Minibinder substitutions against a DUF2383 domain-containing protein

The binder covered a helical surface of a DUF2383 domain-containing protein from Mariniflexile, where aromatic and aliphatic side chains lie among lysines and acidic residues. The starting minibinder had 64 residues, forming two helices and an acid-rich C-terminal loop.

Target sequence: MKKPEQSISILNELLILNSETEKLFFYVLDQVDDKILKNFFSLAGYERTKFIKYLDASIRESGNIPTFHDDSLLYNKIKDSNLMKAIKINDEQSLLTEAGKVQLLDIEKYQKALNNFEFSESDEELLEHHQDILVKSLYGIEVYKDFVAERNLSY

Starting binder: MRDYDELKEFILDGLDDAIEDLEREIENAVSSGNEELEEKLQEFAEYFLEQRPWVEDDDDDDRR

This is the structural model for those sequences.
């Protein structure tokens, strides 16, 4: 079934959003030394890699070409991010809290897309699944925060 | 550009290491009779176990 032109534009916006978050999380992955933090950011970044793969495939299946944006300003945004501020002061709790804010904002953007635009049944299912994974990742942040807190108490 | 096969192996190893650490801590909680801690640690282990299939399956999953 042919997809509405408006839904393709929204799929491209989500593709760009996920690409930006993927790069942010992988940049943070390369900046942290703690194994628990490396585990979280590698997993969360790779989840975005898979979202990008499936959004790209959906756009191409509709006969469209995925949108690519120039990343020239993205690295400045990453370096000035609240995640990088938390790394600089070595505040692991704040780092995970800021990652949770990124996940929550992206969950909200998925919800707005689903609320405001009509998608094919398969694309709706795709977006709902991605959102579900992000909600689970938000729960996972609380798990990782507990790990960090427990470790910090055991001198 | 990141090598995604290498990243996948790193993630799976990290998940396995986390589960292994939790299993040791669960054993300690059981030995000390701390049921509340045991339940909490089991919930954490379940979270990590849920992530493995998603990471392992790159292709042709019934659900994308």
């Amino acid at each position: 079934m042919k997809k509405p032109e408006q839904s393709i534009s929204i799929l491209n916006e989500l593709l760009i959003l996920n690409s930006e978050t993927e790069k942010l999380f992988f940049y943070v992955l390369d900046q942290v030394d703690d194994k628990i933090l490396k585990n979280f950011f590698s997993l969360a970044g790779y989840e975005r890699t898979k979202f990008i793969k499936y959004l790209d495939a959906s756009i191409r299946e509709s006969g469209n070409i995925p949108t690519f944006h120039d990343d020239s300003l993205l690295y400045n945004k990453i370096k000035d991010s609240n995640l990088m501020k938390a790394i600089k002061i070595n505040d692991e709790q704040s780092l995970l809290t800021e990652a949770g804010k990124v996940q929550l904002l992206d969950i909200e953007k998925y919800q707005k897309a689903l609320n405001n635009f009509e998608f094919s049944e398969s694309d709706e299912e795709l977006l709902e699944h991605h959102q579900d994974i992000l909600v689970k990742s938000l729960y996972g942040i609380e798990v990782y925060k507990d790990f960090v807190a427990e470790r910090n108490l055991s001198y | 550009m990141r090598d995604y096969d290498e990243l996948k192996e790193f993630i799976l190893d990290g998940l396995d290491d986390a589960i292994e650490d939790l299993e040791r801590e669960i054993e300690n909680a059981v030995s000390s009779g701390n049921e509340e801690l045991e339940e909490k640690l089991q919930e954490f282990a379940e979270y990590f176990l849920e992530q493995r299939p998603w990471v392992e399956d790159d292709d042709d999953d019934d659900r994308r």

All structures and outcomes here were computed rather than measured, so real binding may differ. Each mutant was made from, and compared with, the best design up to that point, called the baseline.

Mutant 1. Carrying G14L, the binder was predicted to bind far more weakly than the baseline. G14, in helix 1, had only grazed target N39, and with leucine there the complex could not be modelled with confidence. Glycine lets helices approach closely, so there was probably no room for the larger side chain.

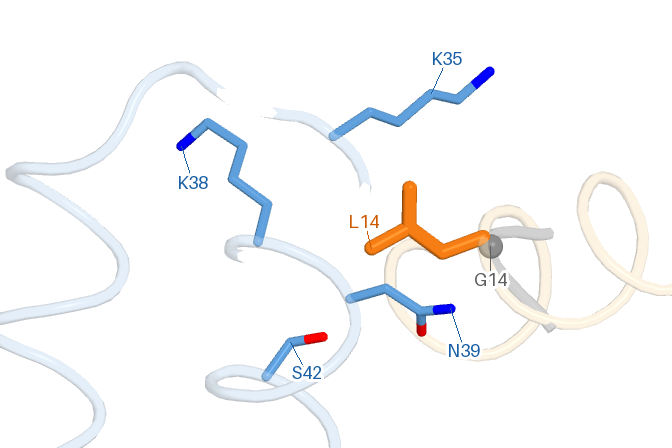
G14L laid onto the earlier pose near target K35, K38, N39 and S42, with the old residue gray, the new one orange and the target blue. In every panel, a dashed line is a polar contact in that particular model; the text follows the consensus of the predictions, so the two can differ.

Mutant 2. Against the target, the R63L variant was computed to perform on par with the baseline, which was kept. In the C-terminal loop, arginine had rested against target H129, whereas leucine hardly reached it. Neither that contact nor the positive charge appeared to matter much.

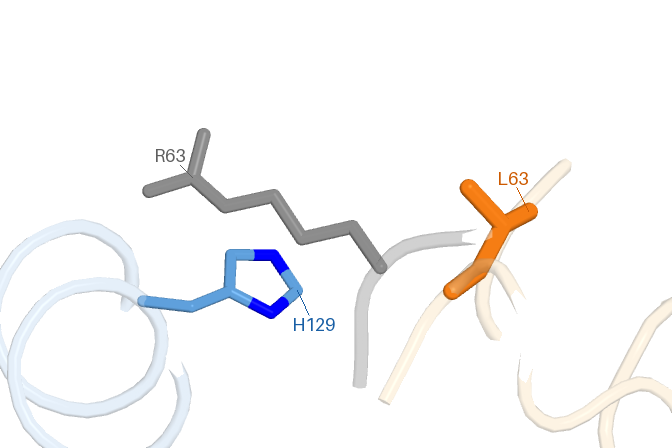
R63L with target H129.

Mutant 3. Introducing F10E raised the predicted affinity greatly, and this mutant became the baseline. F10, in helix 1, had lain against target K38 and S42, while glutamate made no lasting contact. Binder L15 now met target L43, and binder D21 and L22 met target I36, although binder Y4 and Y47 lost target Y46 and G140, respectively. Removing a bulky ring from a polar patch may have let the helices settle better onto the nonpolar surface.

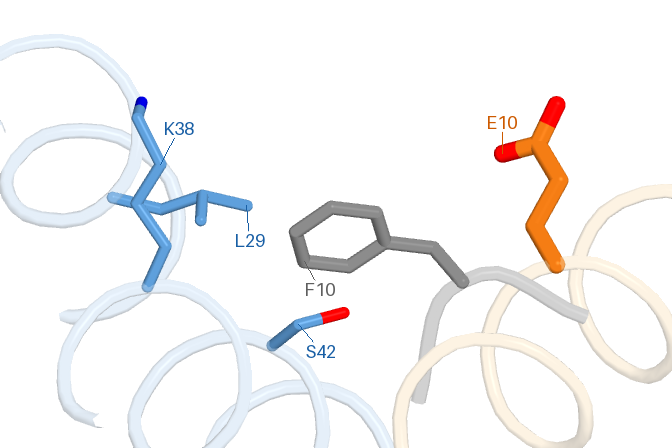
F10E with target L29, K38 and S42.

Mutant 4. For predicted binding, W54N was very harmful, and it was dropped. The helix 2 tryptophan had contacted target E47, K50, F51, H129 and I133, with a backbone hydrogen bond to K50. Asparagine only brushed K50, and the binder shifted, giving up contacts with target I36, N39 and L43 while gaining others with F26, D30 and F147. A small amide evidently could not replace the broad indole ring as an anchor.

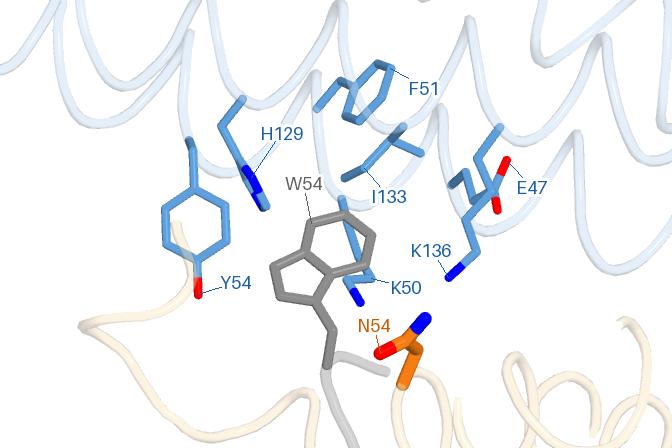
W54N with target residues including E47, K50, F51, H129 and I133.

Mutant 5. With V55L, modelled binding was much weakened relative to the baseline. Valine, in helix 2, had touched target Y46, and leucine reached both Y46 and L43. Binder D21 also gained target K35, while binder R63 lost target H129. These contacts did not explain the decline, though the longer side chain may have crowded a snug site.

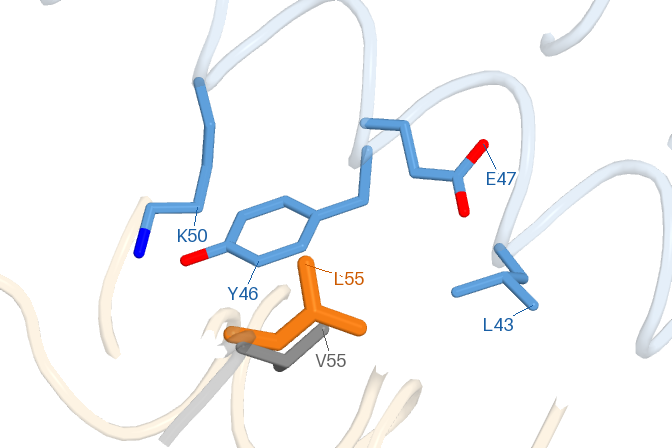
V55L with target L43, Y46, E47 and K50.

Mutant 6. Once the binder acquired L41I, the complex was expected to be far less stable. Both residues contacted target F147 from helix 2, but the pose moved. The binder's N-terminus engaged target Y27 and D30, while binder Y4, L7 and V-shaped branching near the backbone aside, helix 1 lost contacts with target T49, Y46 and L43. Isoleucine's different shape may have disturbed how the two helices sat together.

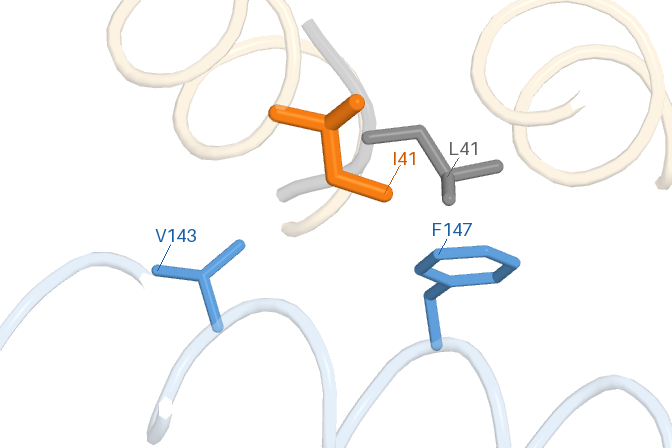
L41I with target V143 and F147.

Mutant 7. Carrying Y47A, the binder was predicted to be far weaker than the baseline. This helix 2 tyrosine had nestled among target F40, L43, K136 and S137 and hydrogen-bonded to target E47. The alanine mutant gave no reliable pose, probably because a methyl group could neither fill the site nor supply the hydrogen bond.

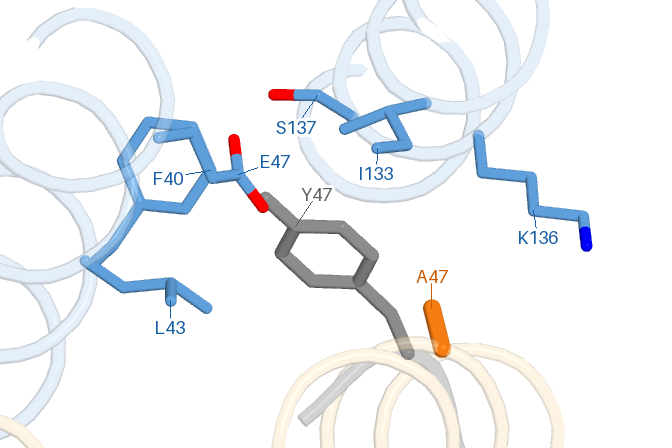
Y47A laid onto the earlier pose, with target F40, L43, E47, I133, K136 and S137.

Mutant 8. The I11V variant performed better than the baseline in the prediction and replaced it, carrying F10E along. Isoleucine, in helix 1, had contacted target S42, L43 and Y46, and valine kept only the latter two. Losing one carbon may have eased crowding at the polar serine while preserving the nonpolar contacts.

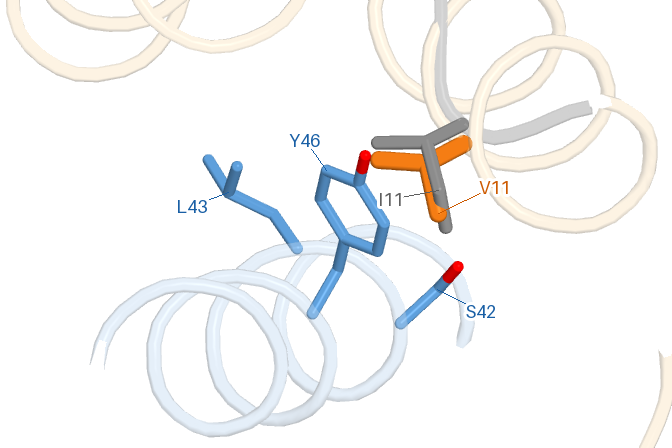
I11V with target S42, L43 and Y46.

Mutant 9. Introducing Y4L left the predicted affinity about the same, and it was not adopted. Near the start of helix 1, tyrosine had leaned on target T49, which leucine scarcely met. The salt bridge from binder D21 to target K35 also disappeared, suggesting that neither interaction was essential.

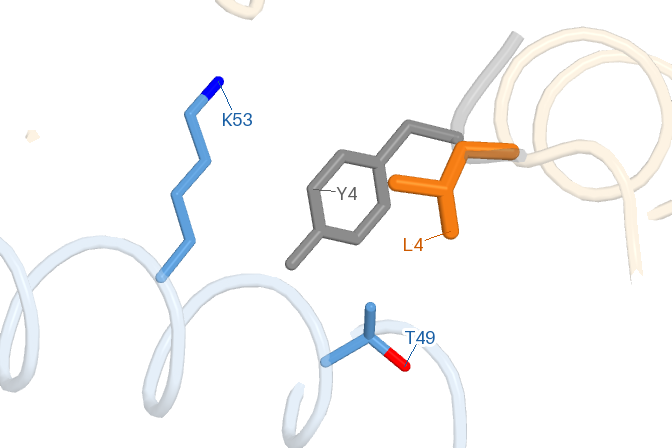
Y4L with target T49 and K53.

Mutant 10. For computed binding, L22F was strongly detrimental. Leucine, in helix 1, had contacted target I36, whereas phenylalanine met target Y144 instead. Binder D21 also lost target I36, binder L37 lost target F147, and binder E43 lost its hydrogen bond to target Y139. A new hydrogen bond from binder Q51 to target E47 did not compensate. The ring was probably too large for the space leucine occupied.

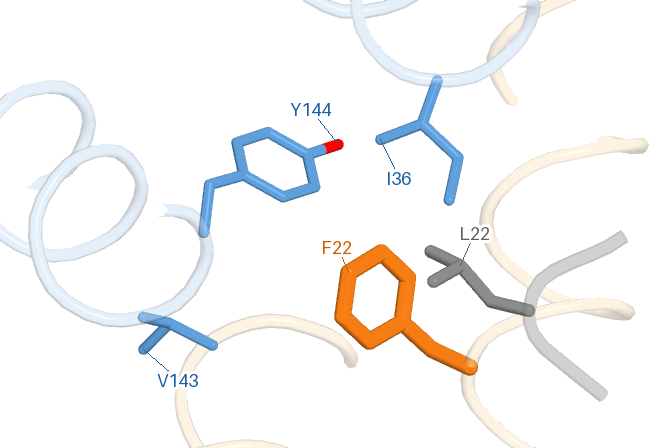
L22F with target I36, V143 and Y144.

Mutant 11. With K8M, the prediction was for much weaker binding than the baseline. Lysine and methionine both lay against target Y46 from helix 1, so the local contacts offered little explanation. Elsewhere, binder D21 lost its salt bridge to target K35, and binder E43 and F44 lost contacts with target Y139 and F40, respectively. Lysine's charge may have been useful beside the aromatic ring or within this acidic binder.

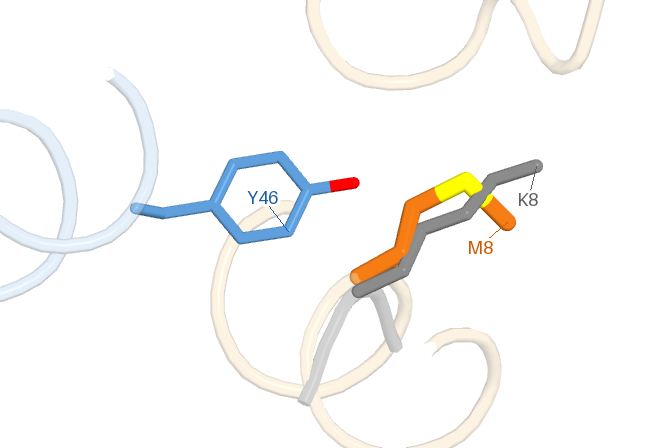
K8M with target Y46.

Mutant 12. Given D57W, the complex was expected to be less stable, so the baseline stood. The loop aspartate had made only marginal contact with target K50, and tryptophan formed a backbone hydrogen bond to it. Helix 2 gained contacts with target G140, F147 and E150, but binder Y47 lost its hydrogen bond to target E47, and contacts with target Y139 and H129 were lost too. The indole found no pocket, and an acid may simply have suited the lysine-rich surroundings better.

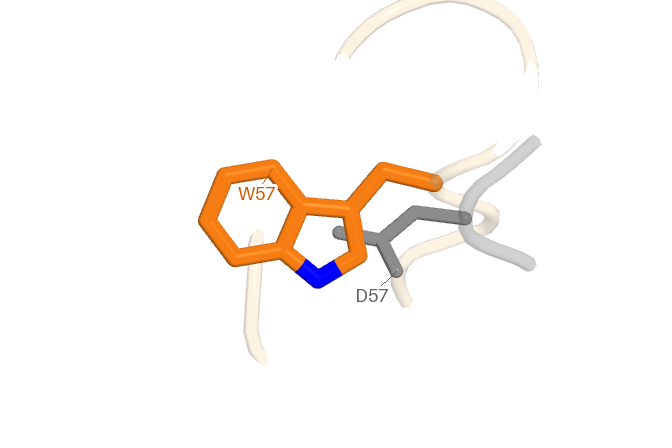
D57W, with no target residue close enough to be drawn.

Mutant 13. Carrying L7E, the binder was predicted to be no different from the baseline, which was retained. Leucine, in helix 1, had touched target F26 and Y46, and glutamate kept only Y46. The position was probably exposed enough to accept a charge, with the F26 contact contributing little.

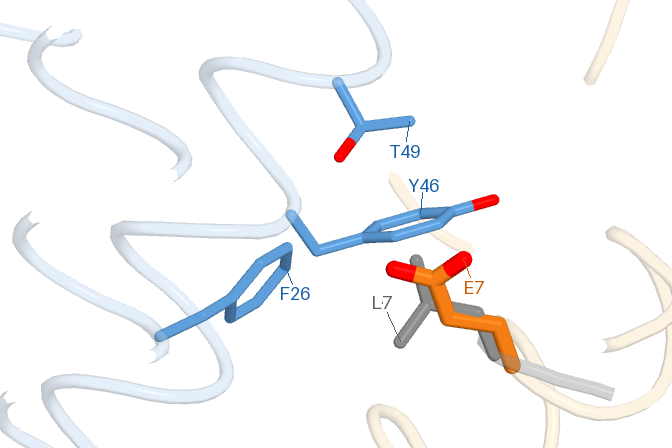
L7E with target F26, Y46 and T49.

Mutant 14. The M1F variant was modelled as performing about as well as the baseline and was not taken forward. Neither side chain made a persistent target contact from the N-terminal loop, so the added ring apparently had nothing to bind.

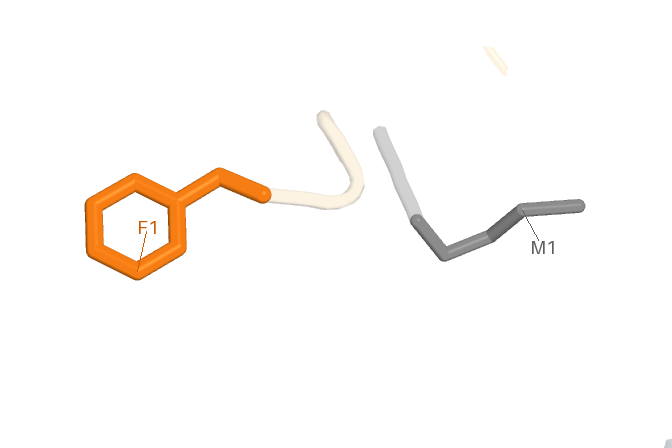
M1F, with the old binder laid onto the new pose and no target residue close enough to be drawn.

Mutant 15. Introducing L41M lowered the predicted affinity sharply. Methionine kept the helix 2 contact with target F147, while binder D59 lost its salt bridge to target K53 and binder R63 lost target H129. These distant losses did not readily explain the result. Together with L41I, it suggested that the site needed leucine's particular shape and that hydrophobicity alone was insufficient.

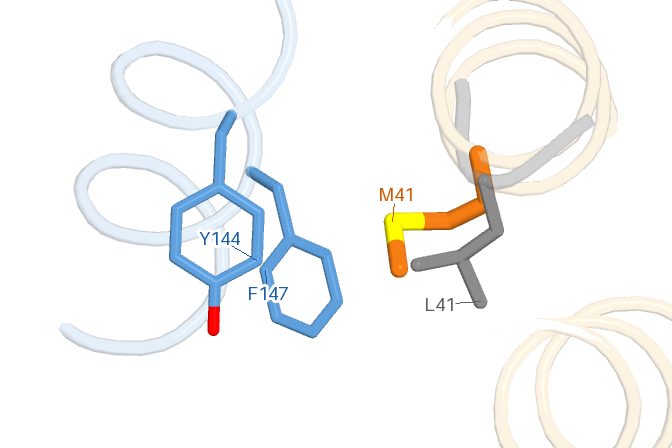
L41M with target Y144 and F147.

Mutant 16. For predicted binding, D62H was inconsequential, and the baseline was kept. Neither residue held a target contact from the C-terminal loop. The salt bridges from binder D21 and D59 to target K35 and K53 both vanished, which suggested that these exposed ion pairs added little.

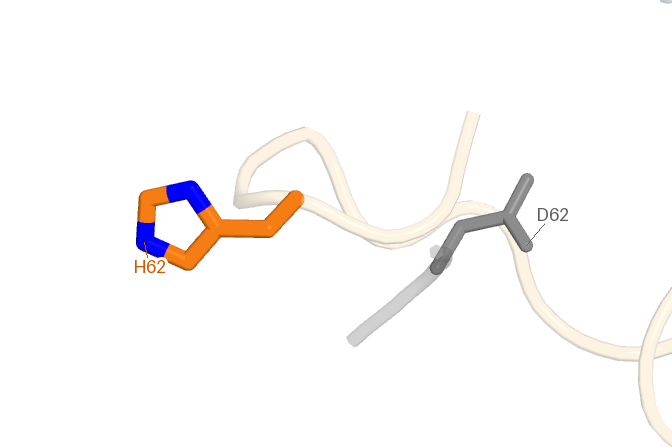
D62H, with the old binder laid onto the new pose and no target residue close enough to be drawn.

The best design overall was mutant 8, carrying F10E and I11V. It was predicted to bind far better than the starting binder, with a confidently modelled interface.

Final binder: MRDYDELKEEVLDGLDDAIEDLEREIENAVSSGNEELEEKLQEFAEYFLEQRPWVEDDDDDDRR

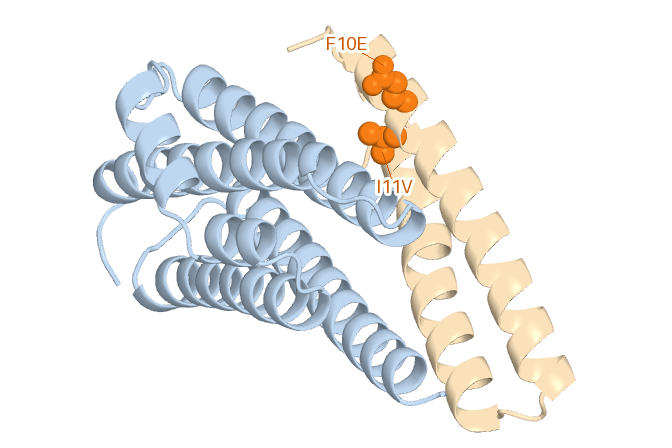
The final complex, with the target pale blue, the binder pale orange and the substituted side chains as orange spheres.

On this target, the predictions favored large aromatic anchors on binder helix 2: Y47 beside target F40 and L43, hydrogen-bonded to target E47, and W54 against target K50, F51, H129 and I133. Binder F44 and F48 also covered target F40 but were never varied. Around these anchors, the preference was for closely fitting residues: glycine at binder position 14 facing target N39, valines at 11 and 55 against target Y46, and leucines at 22 and 41 against target I36 and F147. Glutamate was favored over phenylalanine at binder position 10, lysine over methionine at 8, and aspartate over tryptophan at 57. Binder positions 1, 4, 7, 62 and 63 each tolerated the one substitution tried. The changes to avoid, according to the predictions, were shrinking the aromatic anchors, enlarging binder residues 14, 22 or 55, and exchanging binder L41 even for a similar hydrophobic residue.